Designing a minibinder against a bacterial DUF4314 domain-containing protein

The target is a bacterial DUF4314 domain-containing protein.

Target sequence: MSNKTSKFRPGDIVRVLNGVRDPDFQANIGGWSGKVEEVDLIEDGSWLYTIVWDQDTLSVAGDDYESECERNNLDFERIYLEEKDLELIIISGSDNNDSFLA

Starting binder sequence: MKNYVYPRDELILVLRLRNATRGWYKRYVRENGEGFSEEFKELAYELLEEFLEENGVSEREDIRELLYEVLEEVFERIKEEEAQ

Every structure and every effect on binding described here is predicted by computation, not measured.

The first variant makes the substitution I12Y in the binder's first helix, where Ile12 rests against the target's Tyr80. It is expected to bind about as well as the starting design, which remains the current lead. The tyrosine packs against the target's Leu48 and forms a hydrogen bond with its Glu82, but leaves Tyr80, so the gain and the loss may simply cancel.

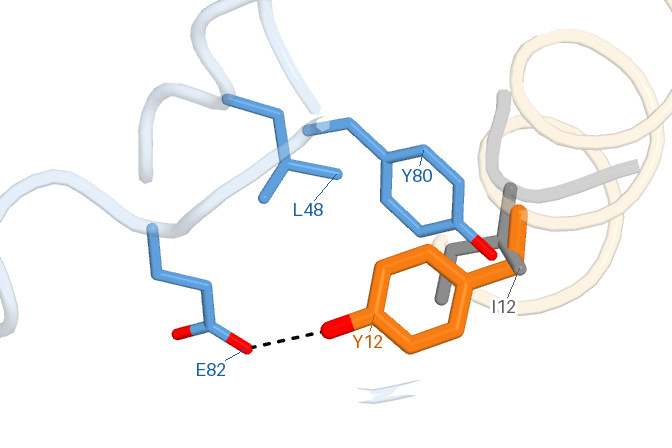
I12Y near the target's Leu48, Tyr80 and Glu82, with the old side chain in gray, the new one in orange and target residues in blue. Here and below, any dashes link polar atoms that lie close in one sampled model; the text goes by what most predictions agree on, which may be fewer bonds.

L15A shortens a leucine in the same helix that touches the target's Leu48 and Tyr80. This variant is expected to be a stronger binder and becomes the current lead. Alanine keeps only the Tyr80 contact, and several polar interactions elsewhere disappear, including the salt bridge from binder Arg18 to target Glu38. The contacts do not explain the gain, though a smaller side chain may let the helix settle more comfortably.

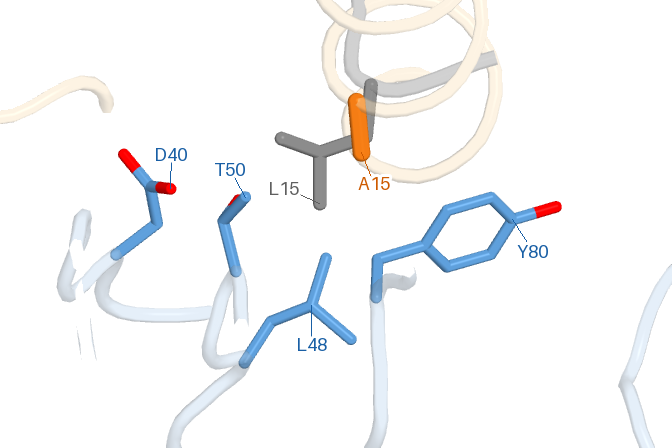
L15A with the target's Asp40, Leu48, Thr50 and Tyr80.

Next comes R8Y. The binder's Arg8 lies against the target's Ile42, forms salt bridges with Asp44 and Glu82, and donates a hydrogen bond to Ser46. The substitution is expected to hurt. Tyrosine still reaches Ile42, and it packs and hydrogen bonds with Glu82, but a neutral ring cannot make salt bridges. This acidic patch probably prefers a positive charge.

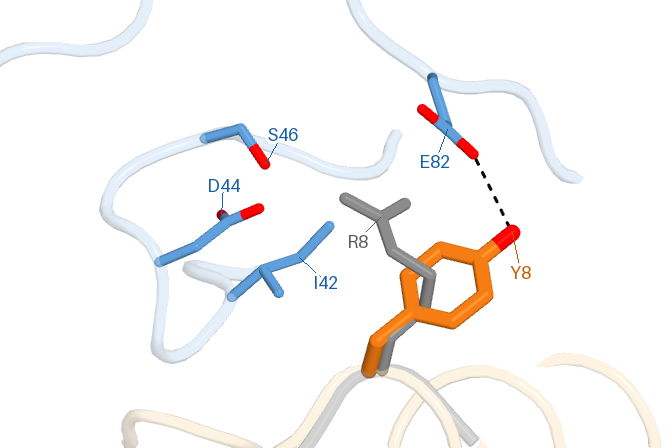
R8Y with the target's Ile42, Asp44, Ser46 and Glu82.

R18L replaces an arginine of the first helix that, in the current lead, pairs with the target's Asp40. The result is expected to be a much weaker binder. The modelling finds no reliable placement for it, so the leucine's contacts cannot be described. Plausibly, a hydrophobic side chain leaves the target's carboxylates here without a partner.

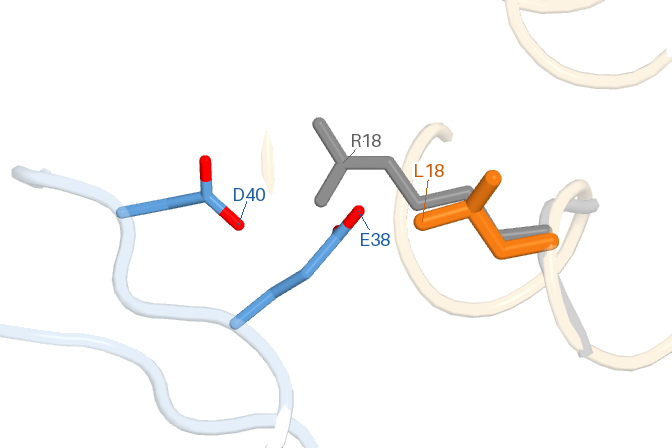
R18L with the target's Glu38 and Asp40.

In the loop before the first helix, V5S changes a valine that touches the target's Leu41 and Glu43. Predicted binding hardly moves, and the lead is unchanged. Serine keeps the Leu41 contact, while the binder's Pro7 takes up contact with Glu43. The valine's particular shape seems to matter little.

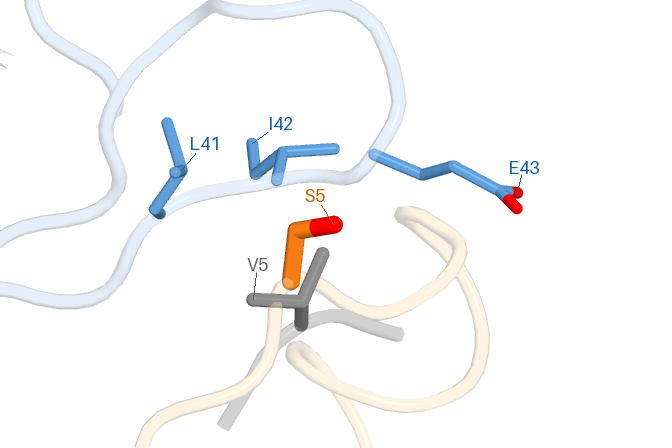
V5S with the target's Leu41, Ile42 and Glu43.

Farther along the first helix, K26R exchanges a lysine that forms salt bridges with the target's Asp75 and Glu77. This is expected to make little difference, and it is not carried forward. Arginine preserves both bridges and adds packing against the target's Phe76 and Glu77. The charge pairing, which either residue supplies, likely counts for more than the added surface.

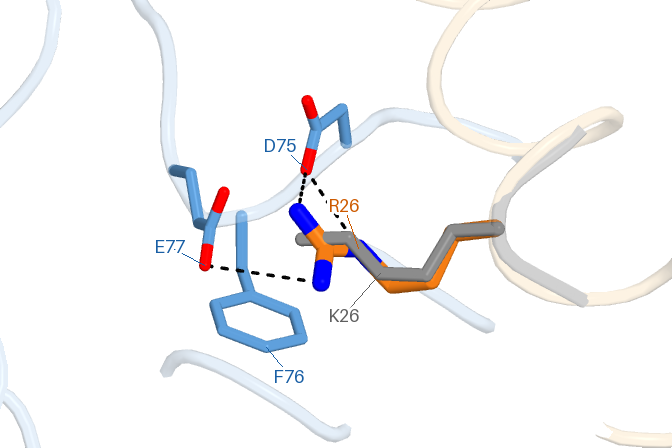
K26R with the target's Asp75, Phe76 and Glu77.

R18Y returns to the binder arginine that pairs with the target's Asp40. A weaker binder is expected, although the drop is smaller than with leucine. The tyrosine lies against the target's Arg78 and offers Asp40 no salt bridge. Packing against a neighbor apparently cannot replace that interaction.

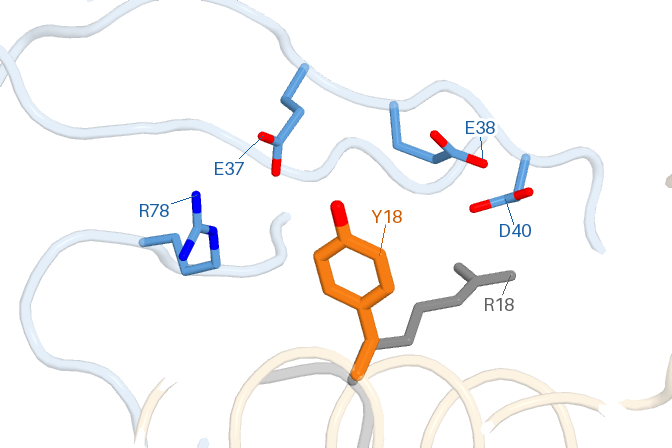
R18Y with the target's Glu37, Glu38, Asp40 and Arg78.

E73Y alters the binder's third helix, at a glutamate with no consistent contact with the target. The substitution is expected to help, and the current lead now carries L15A/E73Y. The new tyrosine packs against the target's Glu38 and hydrogen bonds to it, and binder Arg18 gains a hydrogen bond to target Thr50. The benefit may come both from drawing another helix into the interface and from removing a negative charge near an acidic surface.

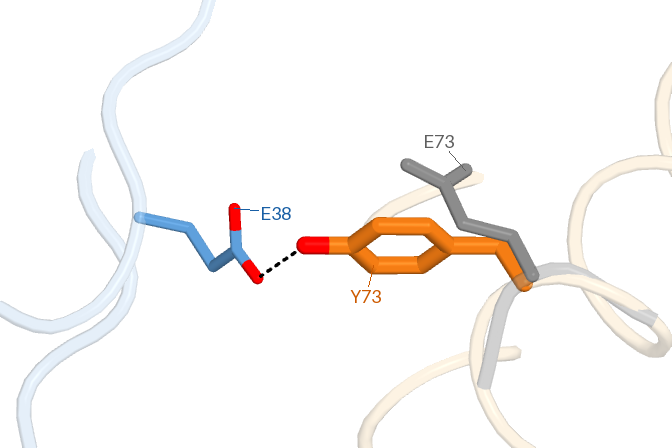
E73Y with the target's Glu38.

P7F/K26R combines changes at the binder's loop residue Pro7, which touches the target's Glu43, and at Lys26, which packs and pairs with the target's Asp75 and Glu77. Together they are expected to hurt. Phe7 still touches Glu43 and Arg26 keeps the salt bridges, but Arg26 also comes close to the target's positively charged Arg78, and binder Arg18 loses its bond to target Thr50. K26R alone was neutral in an earlier lead, which casts suspicion on P7F without isolating it.

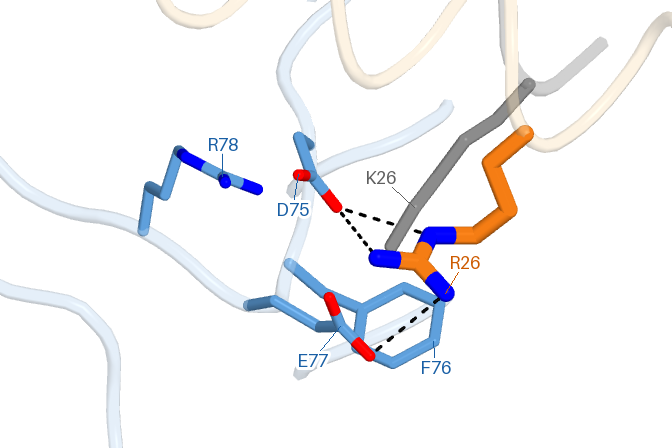
K26R, from P7F/K26R, with the target's Asp75, Phe76, Glu77 and Arg78.

R16L/R22Y removes two arginines from the first helix. Arg16 forms a salt bridge with the target's Asp24 and both packs and hydrogen bonds with its Tyr80, while Arg22 lies against the target's Asp75 and the like-charged Arg78. Binding is expected to stay about level, so the lead stands. Leu16 keeps the packing on Tyr80, and Tyr22 keeps that on Asp75 and Arg78. Relief of repulsion at position 22 might offset the polar interactions lost at 16, or neither change may matter much.

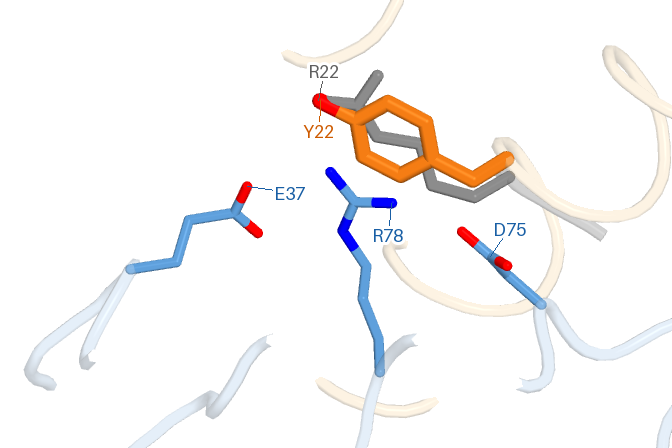
R22Y, from R16L/R22Y, with the target's Glu37, Asp75 and Arg78.

R18K keeps the charge of the binder's Arg18, which by now packs against the target's Glu38, pairs with Asp40 and hydrogen bonds to Thr50. The variant is expected to be a weaker binder. Lysine forms a salt bridge with Glu38 but misses Asp40 and Thr50, and binder Tyr73 stops packing on Glu38. Since leucine, tyrosine and lysine all fall short, the site probably needs the reach and the broad hydrogen-bonding group of arginine as well as its charge.

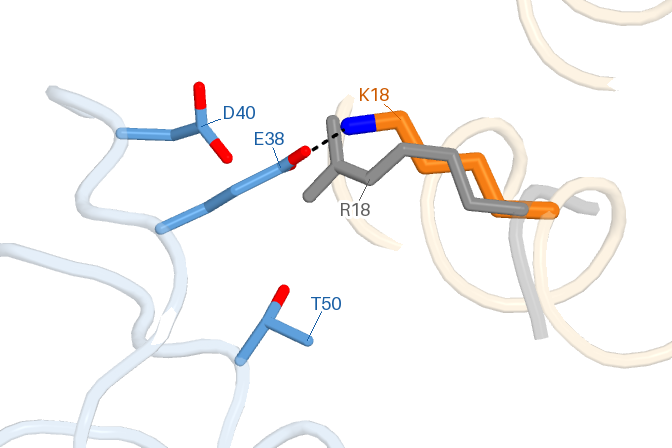
R18K with the target's Glu38, Asp40 and Thr50.

R16E reverses the charge of the binder residue that pairs with the target's Asp24 and packs and hydrogen bonds with its Tyr80. This is expected to hurt. Glutamate retains both kinds of contact with Tyr80 but loses the salt bridge. Leucine also lost that bridge, in a double variant with no net cost, so the likelier problem is a negative charge placed near Asp24.

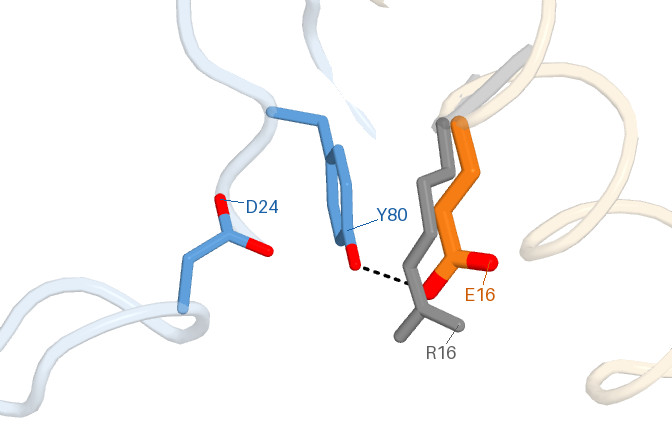
R16E with the target's Asp24 and Tyr80.

P7L, by itself, replaces the loop proline that touches the target's Glu43. The expectation is a weaker binder. Leucine touches Glu43 too, but binder Tyr6 gains a backbone hydrogen bond with target Leu41, and binder Arg18 loses touch with target Glu38 and Thr50. The new backbone bond and the loss at Thr50 also appeared with P7F/K26R. Proline restricts the backbone, and it may hold this loop in a shape that seats the helix well.

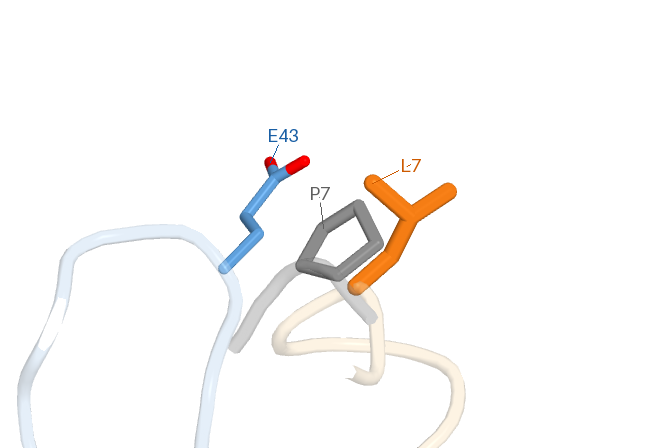
P7L with the target's Glu43.

K26W puts a large aromatic ring in place of the lysine that pairs with the target's Asp75 and Glu77. It is expected to weaken binding. Tryptophan only grazes Glu77, and both salt bridges are gone. Given that arginine was tolerated here, the positive charge is probably what this acidic loop of the target favors.

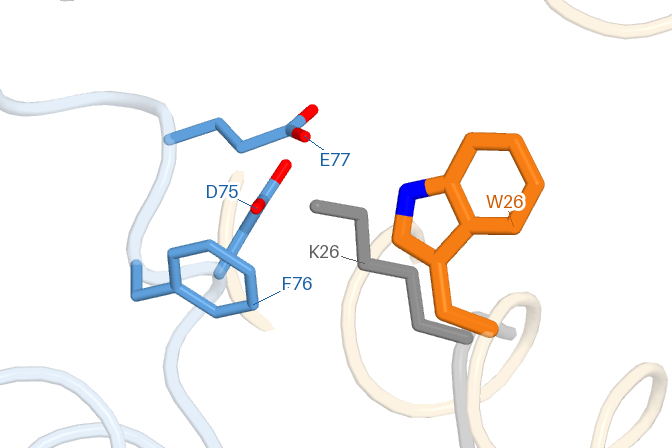
K26W with the target's Asp75, Phe76 and Glu77.

R8K revisits the binder arginine that contacts the target's Ile42, Asp44, Ser46 and Glu82. No real change in binding is expected, and the lead keeps its arginine. Lysine packs against Ile42 and Glu82 and retains the salt bridge to Glu82, while giving up Asp44 and Ser46. Set beside the tyrosine result, this suggests that position 8 needs a positive charge but, unlike position 18, is flexible about which residue provides it.

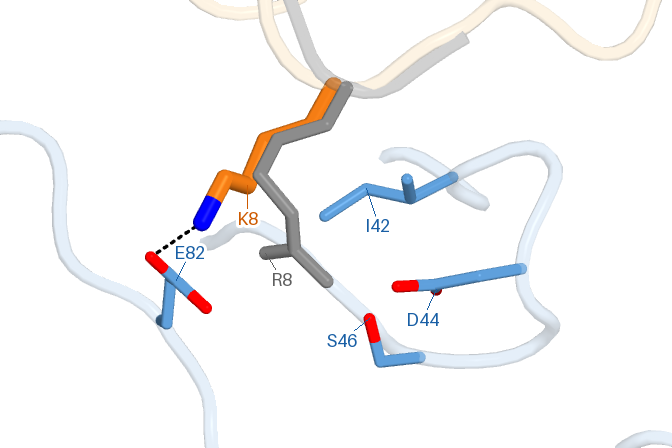
R8K with the target's Ile42, Asp44, Ser46 and Glu82.

G23F/K26R changes two residues about a turn apart in the first helix. Gly23 only brushes the target's Asn73, Leu74 and Asp75, and Lys26 pairs with its Asp75 and Glu77. The variant is expected to be a stronger binder, and both substitutions join the current lead. Phe23 packs against the target's Glu70, Asn73, Leu74 and Asp75, while Arg26 keeps the salt bridges and reaches Phe76. Filling the space beside the glycine is an attractive explanation, since K26R did little before, but G23F is not tested alone and the gain belongs to the pair.

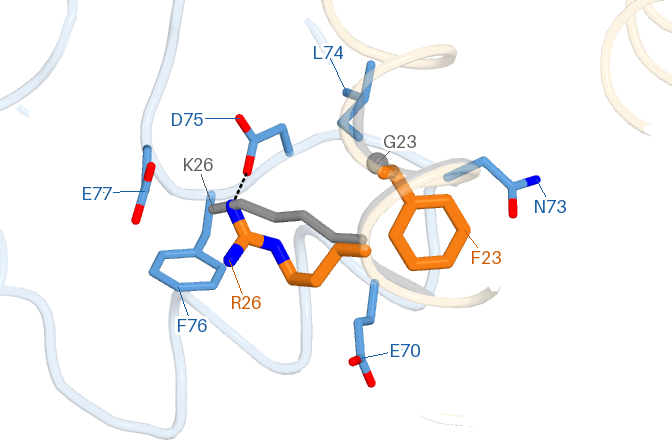
G23F/K26R with the target's Glu70, Asn73, Leu74, Asp75, Phe76 and Glu77.

N19L replaces an asparagine in the middle of the first helix that, in the current lead, touches only the target's Arg78. This variant is expected to be a much stronger binder and takes over as the lead. Leucine packs against the target's Leu74, Asp75, Arg78 and Ile79, and its backbone hydrogen bonds with that of Asp75. A nonpolar side chain likely suits Leu74 and Ile79 better than an amide, which is costly to bury without hydrogen-bond partners.

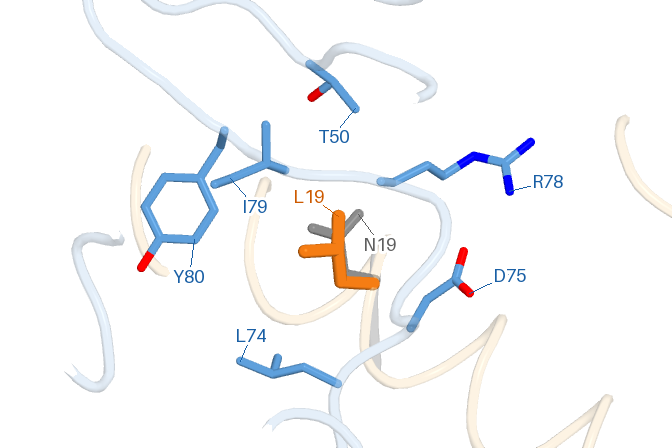
N19L with the target's Thr50, Leu74, Asp75, Arg78, Ile79 and Tyr80.

The best design overall carries L15A/N19L/G23F/K26R/E73Y. It is expected to be a much stronger binder than the starting design, and its interface is predicted with confidence.

Final binder sequence: MKNYVYPRDELILVARLRLATRFWYRRYVRENGEGFSEEFKELAYELLEEFLEENGVSEREDIRELLYEVLEYVFERIKEEEAQ

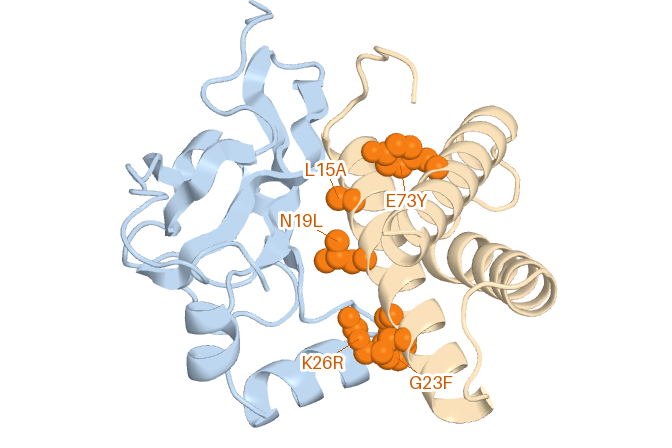
The whole final complex, with the target in pale blue, the binder in pale orange and the side chains that differ from the start as orange spheres.

Against this target, the predictions favor a binder whose first helix combines nonpolar packing with well-placed positive charges. The packing comes from leucine at binder position 19, against the target's Leu74 and Ile79, and from phenylalanine at 23, near the target's Glu70, Asn73 and Leu74, the latter supported only together with Arg26. Beside the target's Tyr80, a small alanine at binder position 15 is preferred to leucine. From the third helix, a tyrosine at 73 usefully engages the target's Glu38.

Among the charges, the predictions favor arginine specifically at binder position 18, facing the target's Glu38, Asp40 and Thr50. Either arginine or lysine serves at position 8, near the target's Glu82, and at 26, near its Asp75 and Glu77. Binder positions 5 and 12 tolerate the alternatives tried. The predictions argue against aromatic replacements for the charges at 8 and 26, leucine, tyrosine or lysine at 18, a negative charge at 16 near the target's Asp24, and a bulky hydrophobic residue in place of the binder's Pro7.